# Fitting a nanobody to a charged, uneven surface of KhpA

This site on the RNA-binding protein KhpA, from Acidimicrobiia, posed a mixed chemical problem. Acidic and basic loop residues lay beside a glycine-containing strand and a partly hydrophobic helix, so a binder had to accommodate opposite charges while also packing against uncharged surface.

The target sequence, possibly a single domain of the protein: MSDAETTDPVVDEVVEDDAAAEGGEPAANAKSVLEYLVKQVVDDPEAVSVSTSEGRRGGIQLDVRVGEGDMGRVIGKRGRIAQSIRTVVRAAAVKDDTTVDIEFVD

The starting nanobody (VHH): QVQLQESGGGLVQPGGSLRLSCAASGFTFSLYAMRWYRQAPGEEREFVAFISAKGSYTNYADSVKGRFTISRDNGKNTLYLQMNSLKPEDTAVYFCVAVDVNLNESWGQGTQVTVSS

A model of the two together, with the target as the first chain:
Amino acid sequence: MSDAETTDPVVDEVVEDDAAAEGGEPAANAKSVLEYLVKQVVDDPEAVSVSTSEGRRGGIQLDVRVGEGDMGRVIGKRGRIAQSIRTVVRAAAVKDDTTVDIEFVD
Amino acid sequence: QVQLQESGGGLVQPGGSLRLSCAASGFTFSLYAMRWYRQAPGEEREFVAFISAKGSYTNYADSVKGRFTISRDNGKNTLYLQMNSLKPEDTAVYFCVAVDVNLNESWGQGTQVTVSS
Repeated sequence: MSDAETTDPVVDEVVEDDAAAEGGEPAANAKSVLEYLVKQVVDDPEAVSVSTSEGRRGGIQLDVRVGEGDMGRVIGKRGRIAQSIRTVVRAAAVKDDTTVDIEFVD
Repeated sequence: QVQLQESGGGLVQPGGSLRLSCAASGFTFSLYAMRWYRQAPGEEREFVAFISAKGSYTNYADSVKGRFTISRDNGKNTLYLQMNSLKPEDTAVYFCVAVDVNLNESWGQGTQVTVSS
């Protein structure tokens, strides 16, 4: 009868609720991390969008769109910024129980 | 080192069923997403099915949807493919594939499935 106290204290102190996937959206954590990182490197954060679809090999595909003139900022010299973003986002996808392919479109 | 061993292949008549297994060792199985691929003679390898590391989602090639079911038992380090309503075009070598977080693939040696009268 005491099981009503199974309130998880982690909710209050460890995990920020703004990053947590709550429902059934696949790759929600990875998507949020991807949006955040891209918005930090572009001139027009309001034009950034990320969409989710099924990958051709069964995983999740995240498509990133940015404002006019911003793609070079996201890719970076020799692709170094995009590669860093991919590495962080793929690690974040572990929490989603997903694998993600990231495509920077137009 | 990643080791994957498929089993359960064989000869079956059209409309029959087979269950493939893939025993995994040498890595932490529950951290890896898994795929099944197949390859018919003279053809390229073809994606069949995908399952996430904890099993929370799955996906299938259109050619096998509704007939094949991928599953895993992380307590036994084993991946499965239940194949129902088999057709001659399902004849192929079936490969178990492990996918790490960086999307690198490690392949098993394959098991032959033959669907023939």

All structures and outcomes here are computed predictions, with no affinity measurements behind them. Numbering is sequential along each chain rather than by an antibody scheme.

In the starting model, the binder's CDR2 gathered around target loop residue D97 and lay over the G58–I60 strand. Binder R35, F47 and E105 met target loop residue R57, while CDR3 reached the helix at R90. Each round mutated the working design, the best so far, and mutations were carried forward only where stated.

## Round 1: V101->I and L103->N

In CDR3, V101 had rested against target R90, and L103 against target T99 and D101. Together the mutations were expected to help, and they entered the working design. I101 packed against helix residue V94, while N103 hydrogen-bonded to target D101 and the V100 backbone. An amide plausibly suited that polar strand better than leucine, though neither mutation was tested alone.

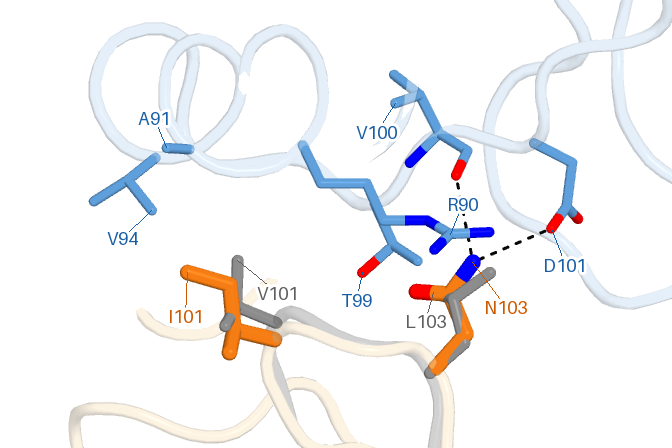
V101->I and L103->N near target R90, V94, V100 and D101, with old side chains gray, new ones orange and target residues blue. Each close-up shows one of several predicted models, with close polar atoms joined by dashes; the description keeps to bonds found in a majority of the models.

## Round 2: R35->Q and S56->R

R35 in CDR1 had lain against target R57, despite their like charges, and hydrogen-bonded to its backbone. S56 in CDR2 had bonded to target D97 through both backbone and side chain. This pair was expected to hurt badly. Q35 kept the backbone bond but lost the packing, and R56 touched target V14 and D97 without a side-chain bond. Either loss may have outweighed the apparently better charge match.

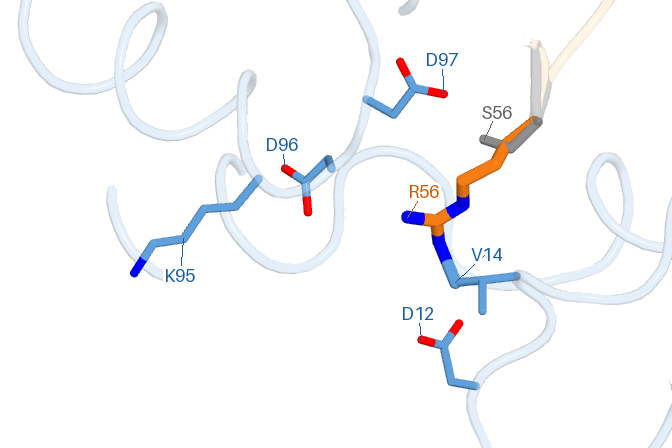
S56->R near target V14 and D97, with the old binder laid onto the new pose.

## Round 3: R35->W and N103->H

Aromatic rings replaced the binder's R35, which met target R57, and N103, which bonded to target V100 and D101. The change was expected to hurt severely. No reliable complex emerged, so contacts could not explain the result.

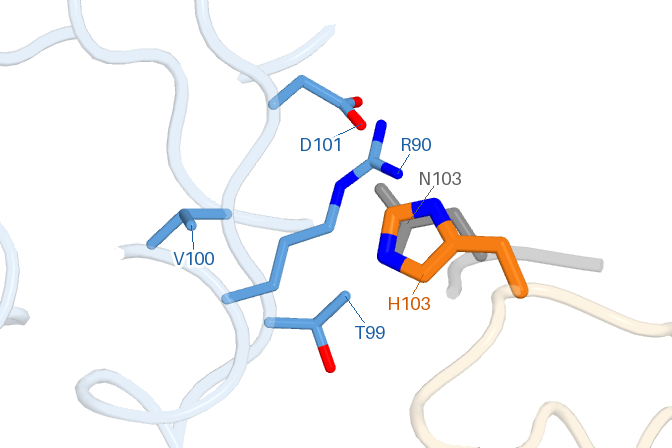
N103->H beside target R90, T99, V100 and D101.

## Round 4: S52->V and G55->D

Within CDR2, S52 had hydrogen-bonded to the side chain and backbone of target D97, which G55 only grazed. These mutations were expected to hurt greatly, and the binder's placement became uncertain. Removing a hydroxyl and adding a negative charge near an aspartate were both plausible causes.

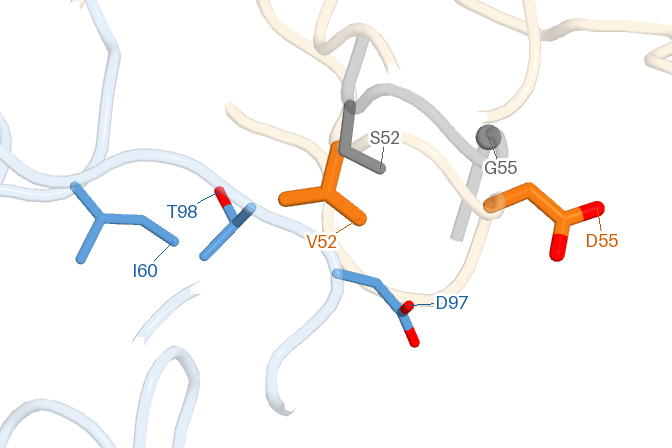
S52->V and G55->D near target I60, D97 and T98.

## Round 5: A53->S and S56->D

Binder A53 had offered a backbone hydrogen bond to target D97, alongside those from S56. The combination was expected to hurt substantially. S53 bonded through its side chain instead, while D56 lost its bonds and put a negative charge beside D97. Repulsion probably contributed, and a new salt bridge from binder K65 to target E54 did not compensate.

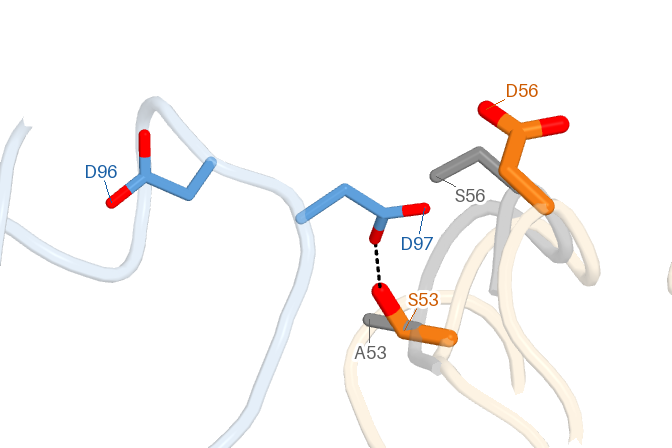
A53->S and S56->D beside target D96 and D97.

## Round 6: S56->T and N59->T

In CDR2, S56 had bonded to target D97 and N59 had rested on target G58. The pair was expected to make little difference. T56 preserved serine's hydrogen bonds, and T59 touched target E54 instead of G58. Retaining a small hydroxyl side chain at 56 likely explained the tolerance there.

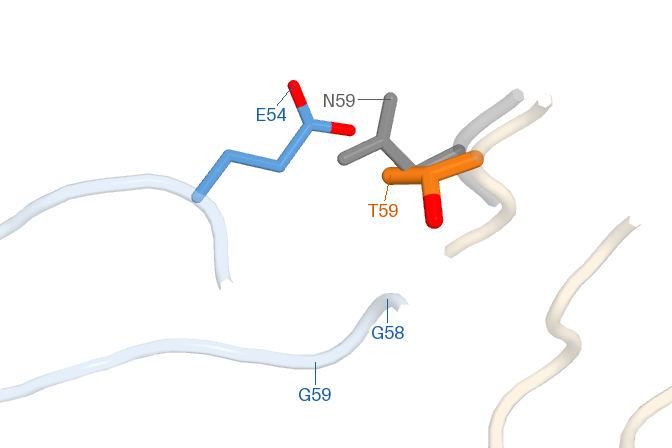
N59->T near target E54, G58 and G59.

## Round 7: N102->H

N102 in CDR3 had only brushed the target helix at R90. Its replacement was expected neither to help nor to hurt. Histidine made equally slight contact, suggesting a position at the margin of the interface.

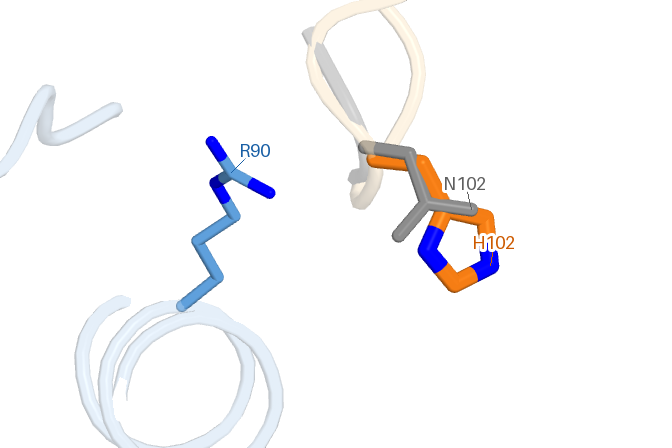
N102->H beside target R90.

## Round 8: K54->N and I101->T

K54 in CDR2 had packed against target D97 and bonded to it through the backbone, while I101 in CDR3 covered target V94. The mutations were expected to hurt markedly. N54 added a side-chain bond to D97, but T101 scarcely reached the helix. Lost hydrophobic packing, or the loss of lysine's charge near an acidic loop, could have outweighed that bond.

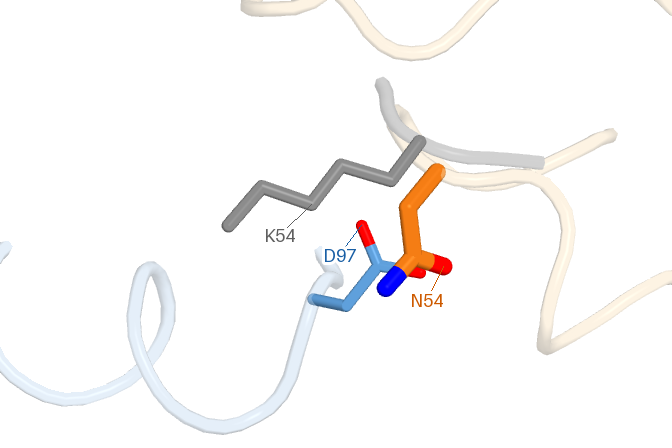
K54->N beside target D97.

## Round 9: F50->L and S52->T

The binder's F50 had spread across target G58, G59 and T99, and S52 had bonded to target D97. A large predicted setback followed: the pair was expected to hurt. L50 hardly met the strand, T52 lost the bond to the D97 backbone, and binder N103 lost its bond to target V100. A smaller group at 50 and a branched one at 52 may together have unsettled the fit.

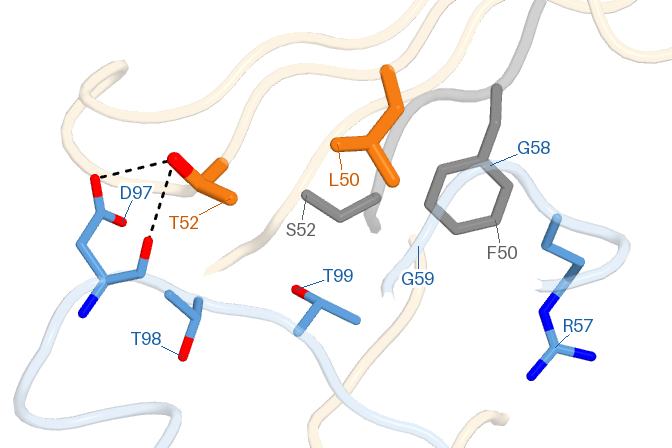
F50->L and S52->T near target G58, G59, D97 and T99.

## Round 10: E105->S

E105 in CDR3 had formed a salt bridge with target R57. Serine was expected to hurt. Short and uncharged, it made no lasting contact with the target, which pointed to a real contribution from the modelled charge pair.

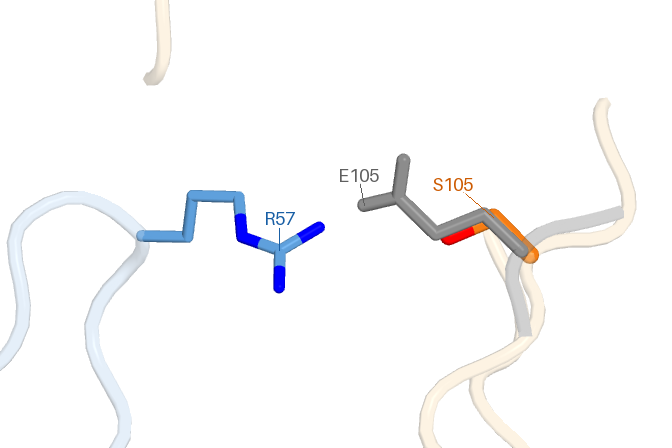
E105->S beside target R57.

## Round 11: F50->L

This time the binder's F50, lying over target G58, G59 and T99, was mutated alone. The change was expected to hurt, though less than in round 9, implying that S52->T had added its own cost. L50 reached only G58. Glycines leave backbone exposed, and a flat ring probably covered it better than a branched side chain.

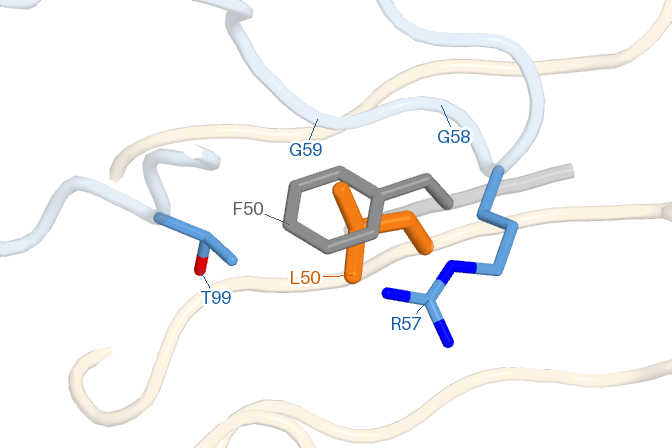
F50->L near target G58, G59 and T99.

## Round 12: F50->Y and N59->G

Binder F50 had covered target G58, G59 and T99, with binder N59 also touching G58. These mutations were expected to help, and both joined the working design. Y50 kept the ring's packing and added hydrogen bonds to the backbone and side chain of T99. The new glycine made only glancing contact, while binder I101 gained target A91. The tyrosine hydroxyl was the likeliest benefit, although its effect was not isolated.

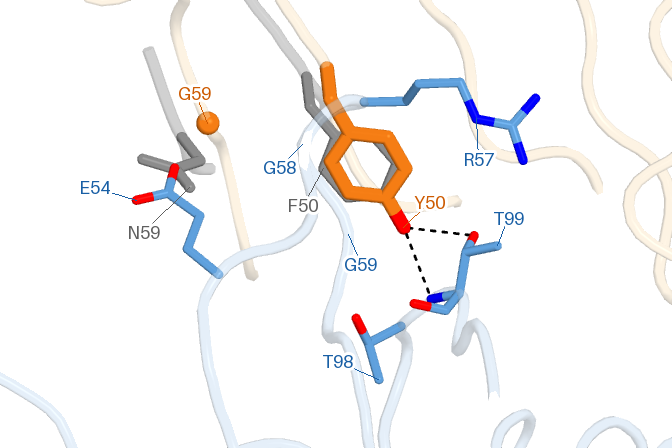
F50->Y and N59->G near target E54, G58, G59 and T99.

## Round 13: R35->Y

Binder R35 had packed along target R57 and bonded to its backbone. On its own, tyrosine was expected to hurt considerably. It still touched that arginine but lost the bond, and binder F47 and Y57 lost contacts along the target's G58–I60 strand. Arginine's reach and hydrogen bonding apparently mattered more than its unfavorable charge.

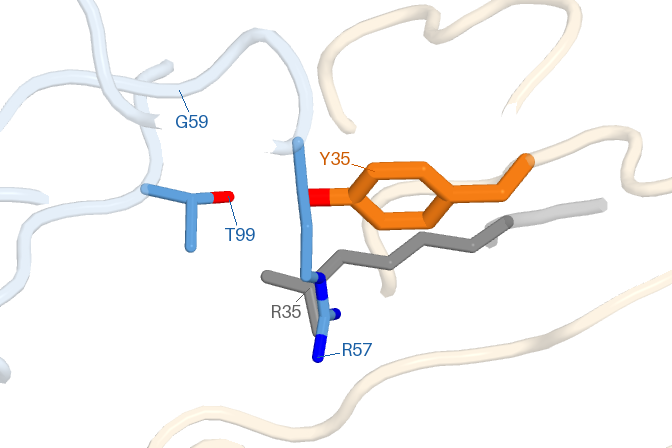
R35->Y near target R57, G59 and T99.

## Round 14: R35->W and K54->H

The binder's R35 had engaged target R57, and its K54 target D97. Rings at both positions were expected to hurt heavily. W35 kept the backbone bond but packed on target T99 instead, and H54 added a bond to D97. The strand contacts lost in round 13 disappeared again, suggesting that a bulky ring at 35 disturbed the fit even when it could hydrogen-bond.

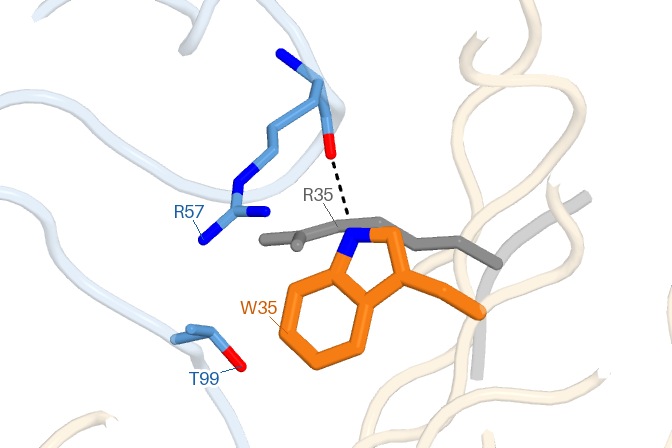
R35->W near target R57 and T99.

## Round 15: Y50->P and S56->Q

Binder Y50 had covered target G58 and G59 and bonded to T99, while S56 bonded to target D97. The two mutations were expected to hurt sharply. P50 touched only G58, Q56 lost the side-chain bond, and binder S52 let go of the D97 backbone. Losing the ring and hydroxyls probably weakened both contact regions, and proline may also have distorted the binder's strand.

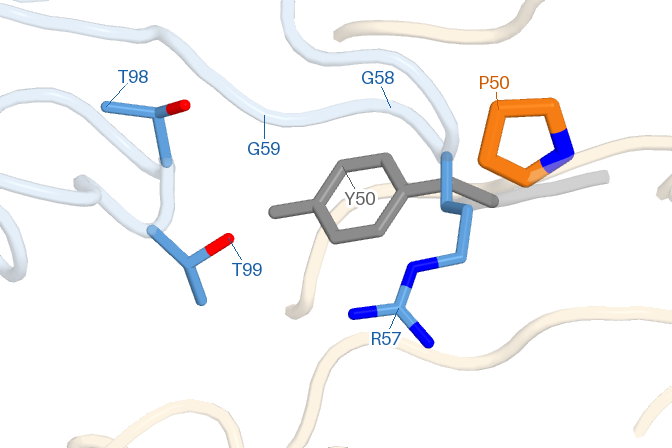
Y50->P near target G58, G59 and T99.

## Round 16: I101->G and E105->W

In CDR3, I101 had packed against target A91 and V94, and E105 had paired with target R57. This combination was expected to hurt a great deal. G101 left the helix uncovered, W105 touched the arginine without a salt bridge, and binder N103 lost its bond to target V100. CDR3 seemed to have surrendered both its hydrophobic and its electrostatic hold.

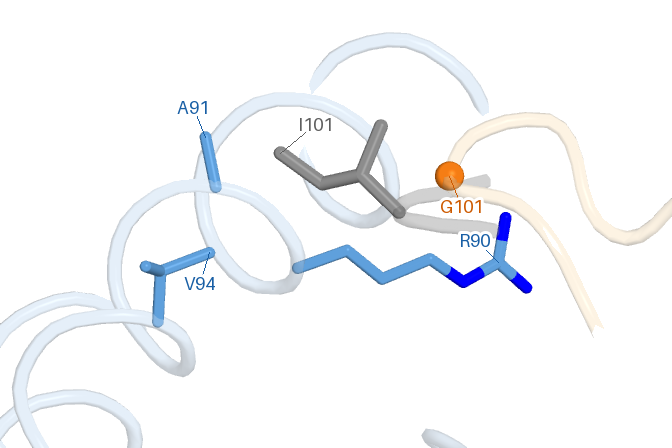
I101->G near target R90, A91 and V94.

## Round 17: Y57->R

The binder's Y57, in CDR2, had lain against target G59 and I60. Arginine was expected to help and was carried into the working design. It formed a salt bridge with target strand residue E54 while packing on target I60 and T98. Its long side chain evidently preserved packing while reaching a complementary charge.

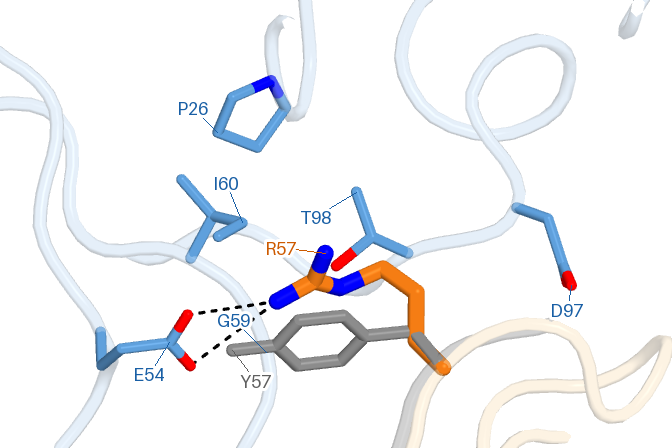
Y57->R near target E54, I60 and T98, with the old binder laid onto the new pose.

## Round 18: S56->F and N103->S

Binder S56 had bonded to target D97, and N103 to target V100 and D101. The mutations were expected to hurt. F56 retained only its backbone bond, and S103 barely reached the strand. Phenylalanine lacked a hydroxyl and serine was probably too short, but their costs could not be separated.

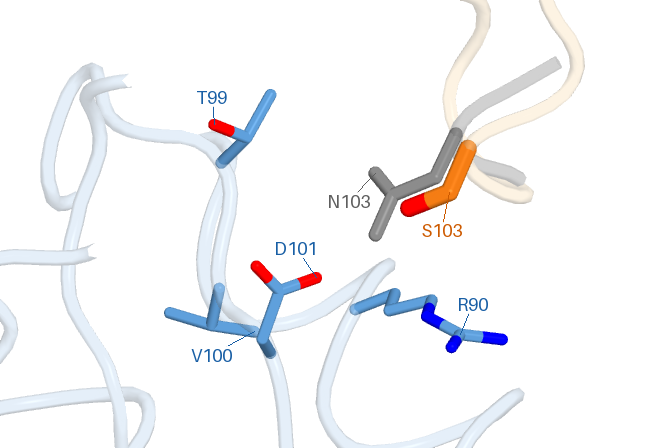
N103->S near target R90, V100 and D101.

## Round 19: Y50->L

The binder's Y50 had packed over target G58 and G59 and hydrogen-bonded to T99. Leucine was expected to hurt severely. It touched only G58, and the whole binder shifted, breaking the salt bridge from binder R57 to target E54 and the bond from binder S52 to the D97 backbone. Tyrosine thus appeared to hold neighboring contacts in register.

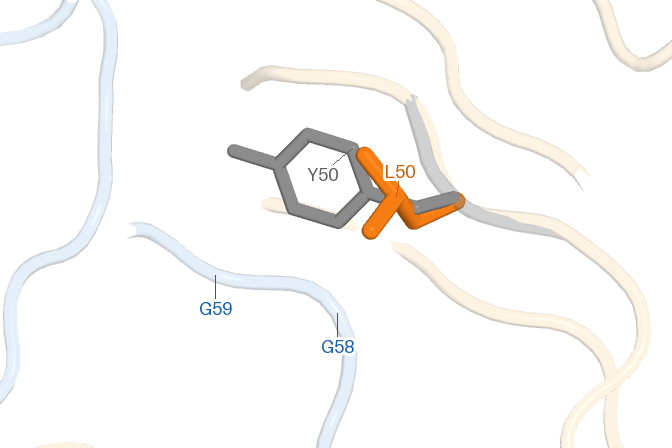
Y50->L near target G58 and G59, with the old binder laid onto the new pose.

## The final design

The best design came from round 17 and carried F50->Y, Y57->R, N59->G, V101->I and L103->N. It was predicted to bind far better than the starting nanobody, with a confidently modelled interface.

Its sequence: QVQLQESGGGLVQPGGSLRLSCAASGFTFSLYAMRWYRQAPGEEREFVAYISAKGSRTGYADSVKGRFTISRDNGKNTLYLQMNSLKPEDTAVYFCVAVDINNNESWGQGTQVTVSS

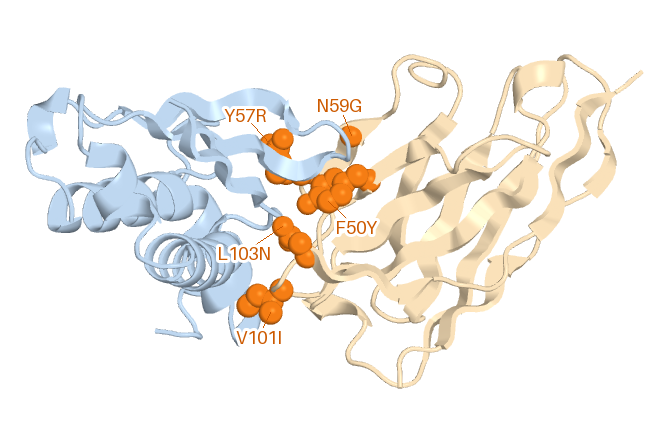
The final complex, with the target pale blue, the binder pale orange and side chains that differ from the start shown as orange spheres.

## What this target wants from a binder

The predictions favored an aromatic ring at binder position 50, with tyrosine both covering the target's glycines and bonding to T99. Around target D97, they favored serine at binder 52 and a small hydroxyl side chain at 56, supported by backbone bonds from 53 and 54.

Charge pairs flanked this center: binder R57 with target E54, and binder E105 with target R57. Arginine remained the preferred residue at binder 35 despite the nearby like charge. In CDR3, the models favored hydrophobic isoleucine at 101 against the target helix and asparagine at 103 against the V100–D101 strand, although both were only changed alongside other positions. Binder 59 and 102 appeared more permissive.

The clearest changes to avoid, on these predictions, were leucine at binder 50, an aromatic ring at 35 and loss of the acid at 105. Paired mutations also argued against acids near target D97, branched side chains at binder 52, large ones at 56, and smaller ones at 101 or 103.